The target was a DUF2007 domain-containing protein from Bacillota.

Target sequence: MQYKTDMETYLRLKQCLSELYPEVEVALLQSDPVLKQLGFVENVPCIIELNITEEQRNVIRDKVIQFEIDAFNTIDGEDPSENSEDYKNYCRYGWLFDFL

Starting nanobody, numbered sequentially along the chain: EVQLVESGGGLVQAGGSLRLSCVASGIGANLRNAAWYRQPPGNERDWVATIGITMINYADSVKGRFTVSRDNAKNTLYLQMNSLEPEDTATYYCWDDFNEIWGQGTLVTVSS

The two are predicted to dock like this:
């Protein structure tokens, strides 16, 4: 399945998948070569291809929910960001839940 | 390129209600790691609430009075504030931890 996005999101997705579930690969199909040559990497529009099954998507989503559980399991009334390591894991991967 | 814009602030009497909105826009906008903070006049920024995918944590001072929600179709985060008190007077900011950006804030003034 193909998605329109930008190079920053593509690179972040590629890194997150390699860490969580490397059997799922993302391919860069198209980017704006003029902006890329000028060094505008993060904001350059691109088209990506992501071949993911429903089962693989569910595995990643379950991992992300577990990161949420770990991060939000704080003393009631306290900022989850004070669980620094667990909250950082949630922030790093949480966006995948809806992106995939 | 991601931007956050808060709105809905204003002057309200104690005991009243307001609903704040935070609209996220731009490629890569994602409110999965979103939070509300507030900065009372002359004070440091205080955490109000954080919303995840399925869980929400609130500061003790607002629990039971404030409710956070998100409309993914509109990329909008809401803060429903009920039973407002003068101590709730502050500039309210939304925070997107994924993109590490703040909104510009919206002022809430609660008069007695």

All structures and binding effects described here were predicted by computation, and none was measured in a laboratory.

The first mutant of the nanobody had leucine in place of Asn33 in CDR1 and lysine in place of Ile53 in CDR2. Its predicted affinity was lower than that of the starting design, which remained the baseline. Leucine reached the target's Phe72 and Tyr87 but could not keep the asparagine's hydrogen bond to the backbone of Cys91. Lysine formed a salt bridge with target Asp98 while giving up packing against Ile65 and Tyr90. Either loss may have outweighed the new contacts.

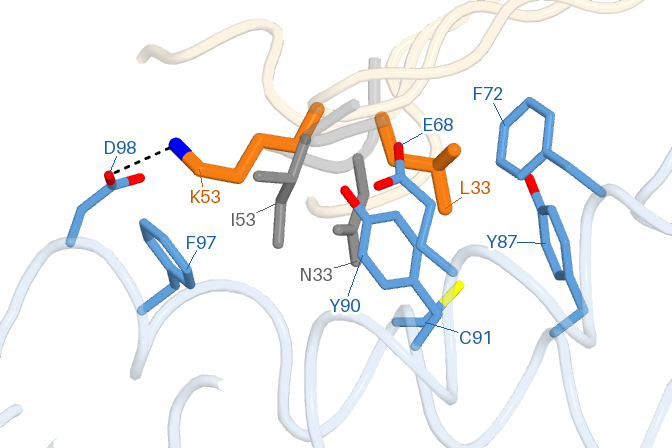
Lysine in place of Ile53 and leucine in place of Asn33 near target Tyr90, Cys91 and Asp98, with old side chains gray, new ones orange and target residues blue. These views use one predicted model apiece and draw its polar contacts as dashes; the description keeps to bonds found in a majority of the models.

Tyrosine in place of Phe98, in CDR3, left predicted affinity essentially unchanged, and the baseline stood. Both rings lay against the target's Arg12 and Trp95. The added hydroxyl found no partner, and a backbone hydrogen bond to Arg12 disappeared at no evident cost.

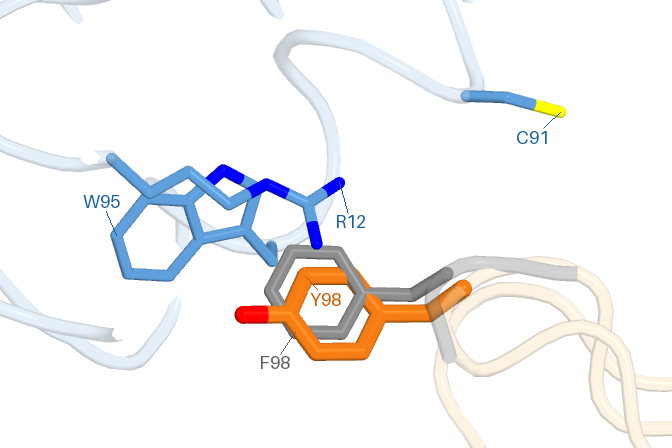
Tyrosine in place of Phe98, with target Arg12, Cys91 and Trp95.

With arginine in place of Ile27 in CDR1 and leucine in place of Ile53, predicted affinity was about the same, so neither was kept. Arginine exchanged contact with the target's Thr5 and Asp6 for a salt bridge to Asp6. Leucine lost touch with target Ile65 but still rested on Tyr90 and Phe97, preserving most of the hydrophobic contact.

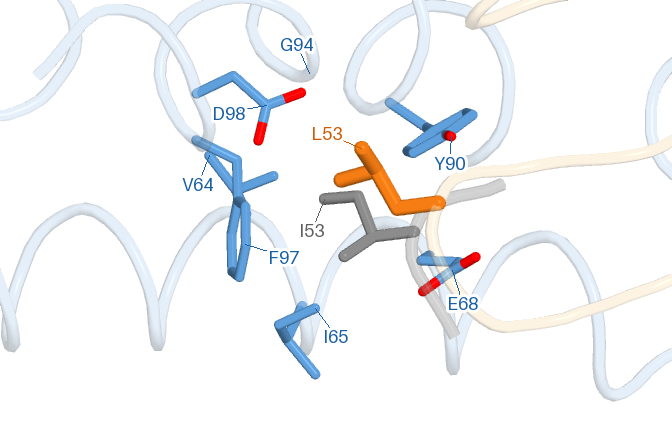
Leucine in place of Ile53, among target Ile65, Glu68, Tyr90 and Phe97.

Serine in place of Met55 and lysine in place of Asn57, both in CDR2, came with isoleucine in place of Asp97 in CDR3. Predicted affinity hardly moved, and the baseline was retained. Serine added a hydrogen bond to target Glu68, lysine bonded to the backbone of Thr74 but left Pro80, and isoleucine met Tyr87 and Cys91 much as aspartate had. The binder's Asn33 lost its hold on Cys91, so gains and losses may have cancelled.

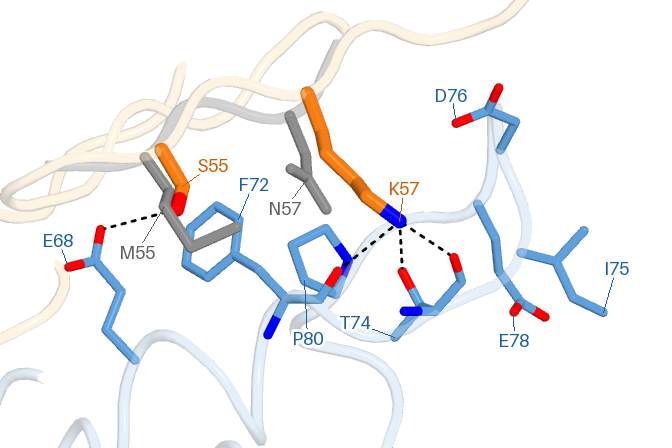
Lysine in place of Asn57 and serine in place of Met55, beside target Glu68, Phe72 and Thr74.

Predicted affinity was lower for a mutant with arginine in place of Asn33, valine in place of Ile53 and leucine in place of Tyr58 in CDR2, and it was discarded. Arginine kept only the contact with target Tyr90, losing Cys91. Valine, shorter than isoleucine, no longer reached Ile65 or Tyr90. Position 58 only grazed target Gly77 with either residue, which made the other two substitutions the likelier causes.

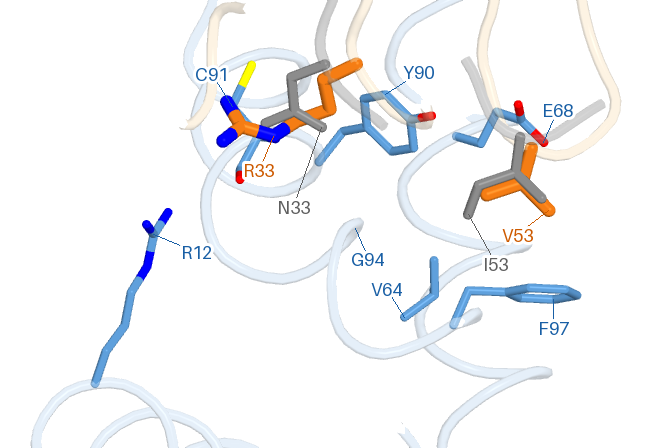
Valine in place of Ile53 and arginine in place of Asn33, near target Tyr90, Cys91 and Phe97.

Arginine in place of both Met55 and Asn57 gave higher predicted affinity, and this mutant became the baseline. Arg55 retained methionine's contacts with the target's Glu68 and Phe72, reached Ile69, and added a salt bridge to Glu68. Arg57 stayed against target Phe72 and Pro80, though without the hydrogen bond to Thr74. Arginine offers a long stem for packing and a positive tip, which plausibly suited an aromatic ring surrounded by acidic residues. The share due to each substitution was unresolved.

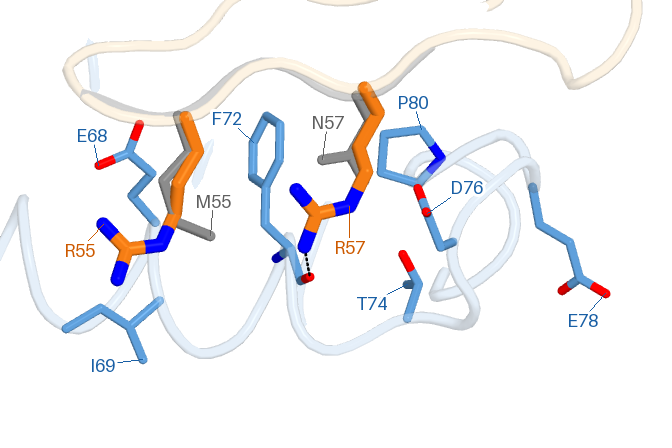
Arginines in place of Asn57 and Met55, with target Glu68, Ile69, Phe72 and Pro80.

Histidine in place of Asn33 made no appreciable difference to predicted affinity and was not adopted. It gave up target Cys91, but hydrogen-bonded to Tyr87 and Tyr90 and touched Phe72. One compact polar side chain could apparently stand in for another among these tyrosines.

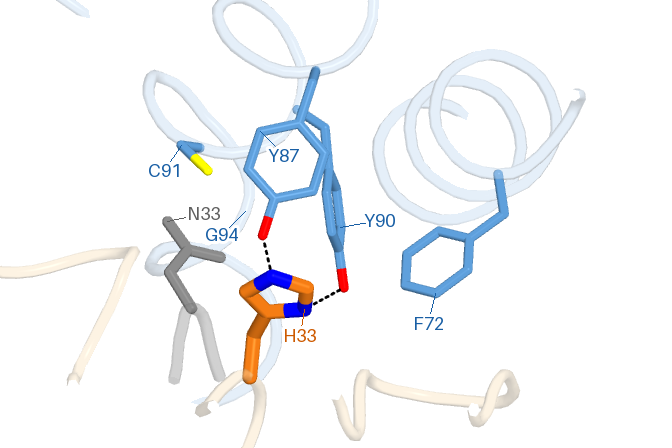
Histidine in place of Asn33, beside target Phe72, Tyr87 and Tyr90.

The next mutant carried tyrosine in place of Ile27, serine in place of Thr50 in CDR2 and phenylalanine in place of Arg57. Predicted affinity was far lower, and the baseline held. Tyrosine added a contact with target Asn43, but positions 50 and 57 both lost Pro80, and phenylalanine did not keep the hydrogen bond to the backbone of Phe72. The binder's framework Tyr37 also lost its bond to target Asp79. Together these changes suggested a loosened grip on the target's acidic loop.

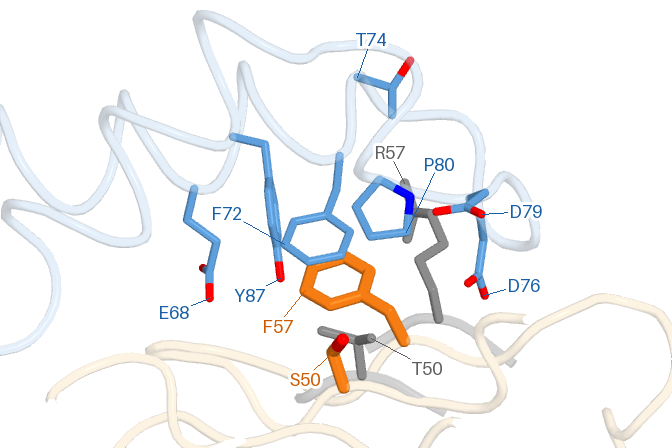
Phenylalanine in place of Arg57 and serine in place of Thr50, near target Phe72, Asp79 and Pro80.

When serine was put in place of Gly52 in CDR2, predicted affinity was higher, and the substitution joined the baseline. Glycine had only brushed the target's Glu68, Phe72 and Tyr90. Serine hydrogen-bonded to Glu68 and settled against Phe72, probably filling a small gap while giving the carboxylate a donor. Neighbouring contacts shifted: the binder's Asn33 gained a hydrogen bond to target Tyr90, while the backbones of Arg32 and Ile53 lost theirs.

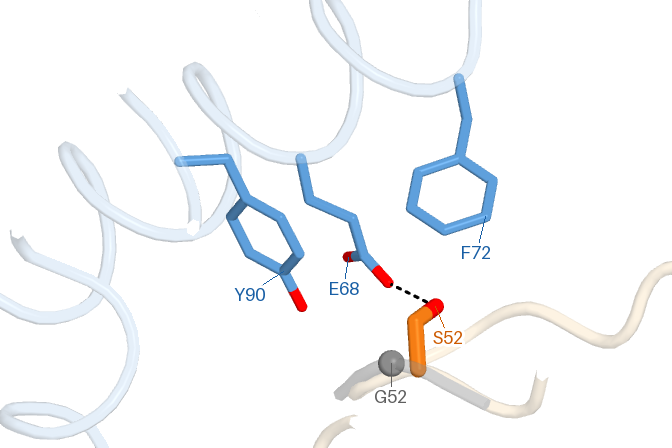
Serine in place of Gly52, with target Glu68, Phe72 and Tyr90.

Methionine in place of Thr50, together with leucine in place of Asp97, led to much lower predicted affinity and was rejected. Methionine kept the target's Phe72 and Pro80 and extended to Tyr87. Leucine lost contact with Cys91 and the hydrogen bond that aspartate made to Tyr87 in this baseline, and the binder's Asn33 lost its bond to Tyr87 too. The added bulk may have disturbed the polar contacts around that tyrosine.

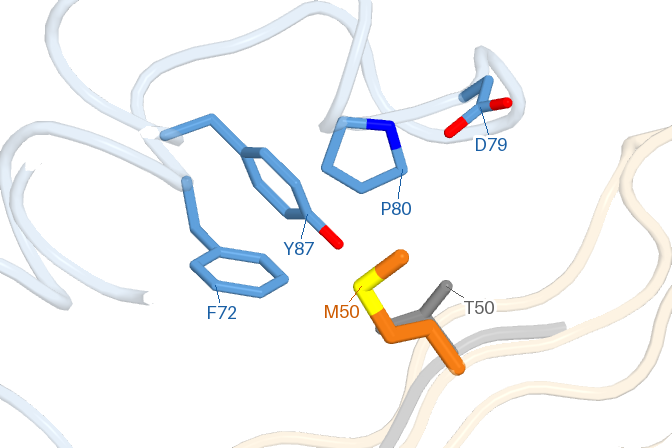
Methionine in place of Thr50, near target Phe72, Pro80 and Tyr87.

A mutant with glycine in place of Ser52, leucine in place of Arg55 and threonine in place of Asp97 had lower predicted affinity, leaving the baseline as it was. Glycine removed the serine's hydrogen bond to target Glu68, undoing the earlier gain. Leucine lay against Glu68 and Phe72 but carried no charge, and threonine touched Tyr87 without bonding to it. The reversal at position 52 could have been sufficient, so the other two were hard to judge.

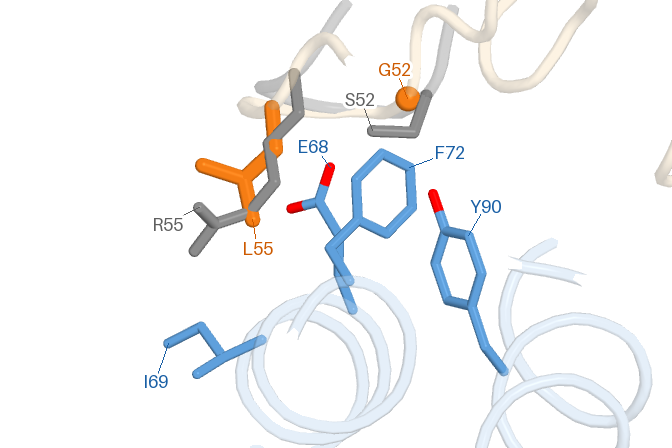
Leucine in place of Arg55 and glycine in place of Ser52, beside target Glu68, Phe72 and Tyr90.

Predicted affinity stayed level with serine in place of Gly28 in CDR1, and glycine was kept. Glycine had made no lasting contact, and serine merely skimmed target Thr9, apparently too far out to contribute.

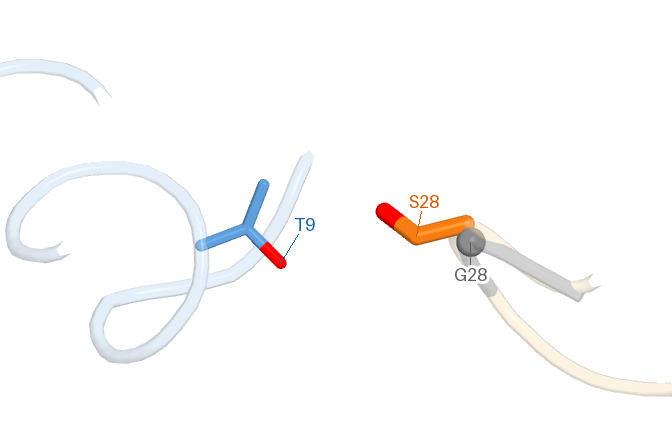
Serine in place of Gly28, with target Thr9.

Methionine in place of Asn33 and glutamate in place of Asp97 resulted in lower predicted affinity, and neither went forward. Glutamate reproduced aspartate's contacts with the target's Tyr87 and Cys91. Methionine fitted against Tyr87, Tyr90 and Cys91 but lost asparagine's hydrogen bonds to the tyrosines. That loss was the more obvious explanation, although the binder's Phe98 also lost its backbone bond to target Arg12.

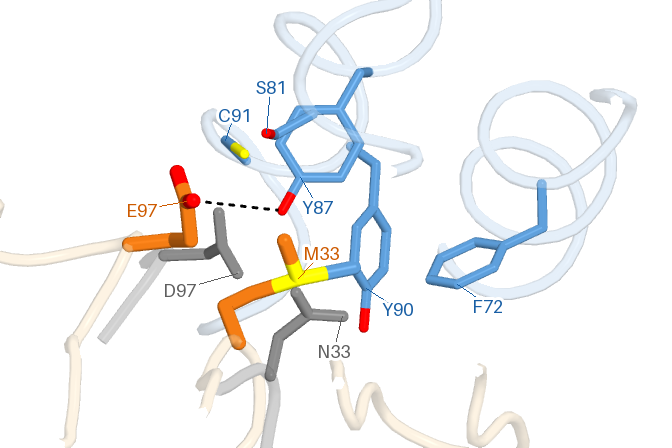
Methionine in place of Asn33 and glutamate in place of Asp97, near target Tyr87, Tyr90 and Cys91.

On its own, leucine in place of Tyr58 left predicted affinity about where it was, and the baseline did not change. Neither residue did more than graze target Gly77, so the aromatic ring seemed dispensable.

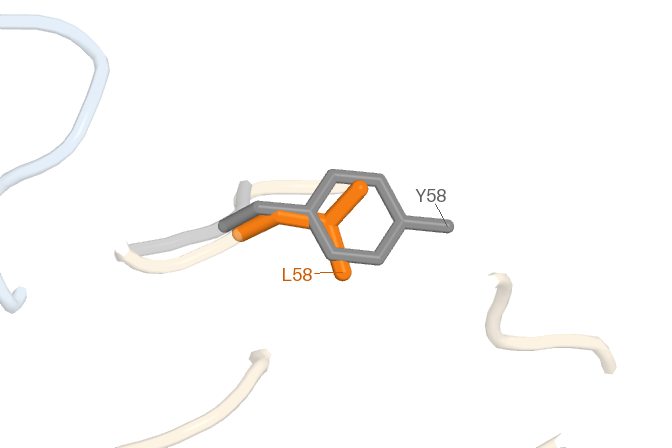
Leucine in place of Tyr58, with no target residue close enough to be drawn.

Leucine in place of Ile27 gave much the same predicted affinity and was set aside. In this baseline isoleucine lay only loosely near the target's Thr5, Asp6 and Thr9. Leucine sat more firmly on Thr5, without evident benefit at this edge of the interface.

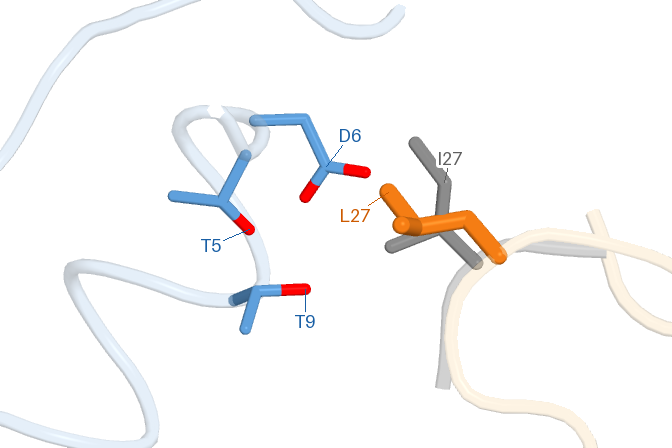
Leucine in place of Ile27, with target Thr5, Asp6 and Thr9.

With leucine in place of Arg32 in CDR1, predicted affinity was lower, so arginine stayed. A salt bridge to target Asp98 gave way to packing against Phe97 and Asp98, and the binder's Asn33 lost its bond to Tyr90. A nonpolar group may have been a poor neighbour for the Asp98 carboxylate, shielding it from water without offering a hydrogen bond.

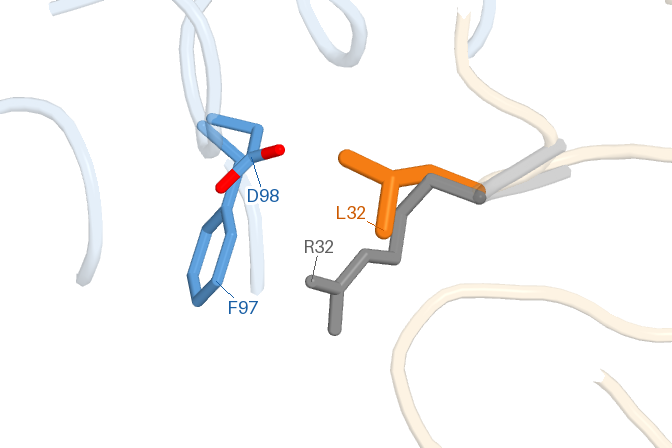
Leucine in place of Arg32, beside target Phe97 and Asp98.

Aspartate in place of Arg32, asparagine in place of Thr54 in CDR2 and leucine in place of Tyr58 together produced higher predicted affinity, and all entered the baseline. Asparagine kept threonine's hydrogen bonds to target Glu68, and leucine remained marginal. The backbones of binder residues 32 and 53 regained their bonds to target Tyr90, and Ser52 nestled against Glu68 and Tyr90. Yet Asp32 replaced the salt bridge with a like charge close to target Asp98, so the contacts did not fully explain the gain. That bridge was evidently not essential, but no single substitution could be credited.

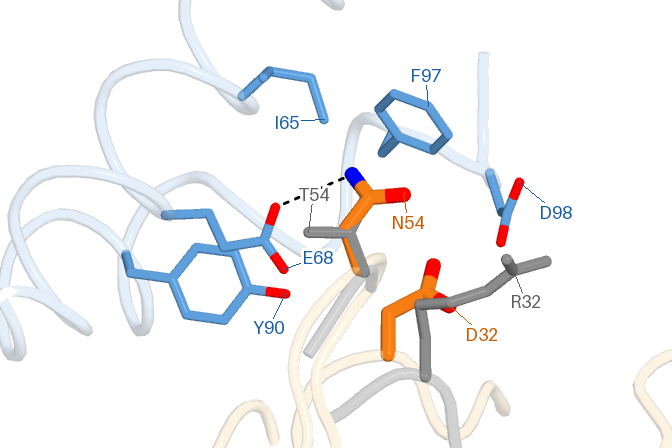
Asparagine in place of Thr54 and aspartate in place of Arg32, near target Glu68, Tyr90 and Asp98.

Methionine in place of Ala59, in CDR2, made predicted affinity far lower and was not kept. Alanine had only just reached target Gly77. The mutant could not be placed on the target with confidence, so crowding by the longer side chain remained a conjecture.

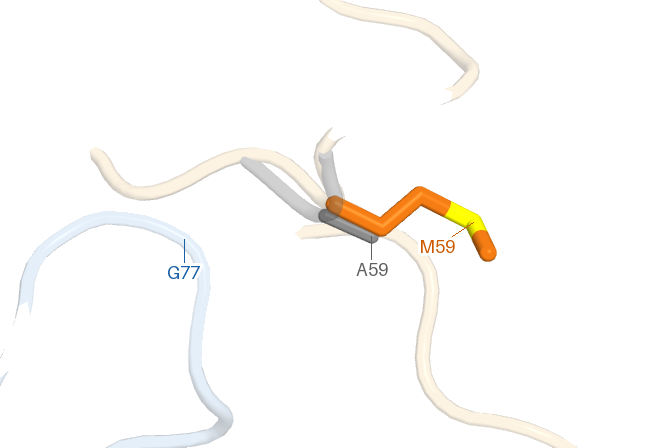
Methionine in place of Ala59, overlaid on the earlier design's pose near target Gly77.

The best design overall differed from the start by Asp32, Ser52, Asn54, Arg55, Arg57 and Leu58. Its predicted affinity was far higher, and its interface was modelled with confidence.

Final nanobody sequence: EVQLVESGGGLVQAGGSLRLSCVASGIGANLDNAAWYRQPPGNERDWVATISINRIRLADSVKGRFTVSRDNAKNTLYLQMNSLEPEDTATYYCWDDFNEIWGQGTLVTVSS

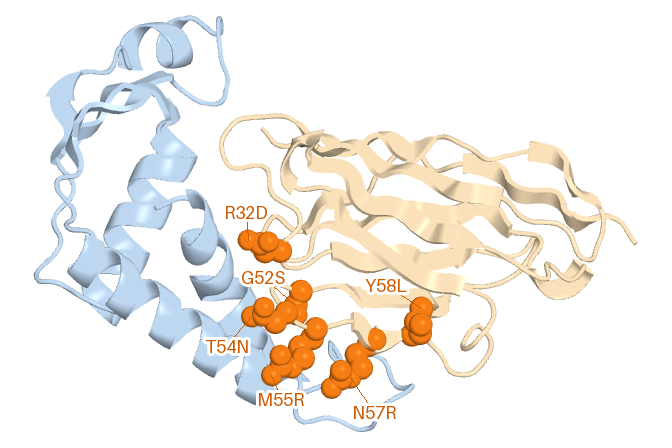
The final complex, with the target pale blue, the binder pale orange and the side chains that differ from the start as orange spheres.

The predictions favored a binder whose CDR2 gripped the target's Glu68, Phe72 and Tyr90. This meant a small hydrogen-bond donor at binder position 52, isoleucine or leucine at 53 against target Tyr90 and Phe97, a polar residue at 54, and the arginine pair at 55 and 57. Compact polar residues suited position 33, where asparagine or histidine could bond to the target's tyrosines. Binder Asp97 beside target Tyr87 and an aromatic ring at 98 against Trp95 completed that side. Binder Tyr37, Trp47 and Lys63, never varied, held the target loop from Asp76 to Pro80 together with Thr50.

Binder positions 27, 28 and 58 offered little to gain. The predictions argued against leucine at 32 and methionine at 59. More tentatively, because the substitutions came in combinations, they disfavored replacing Thr50, putting phenylalanine at 57, lysine or valine at 53, or leucine, methionine or arginine at 33. Extra packing or a new salt bridge was no assurance of higher predicted affinity when an existing contact was surrendered for it.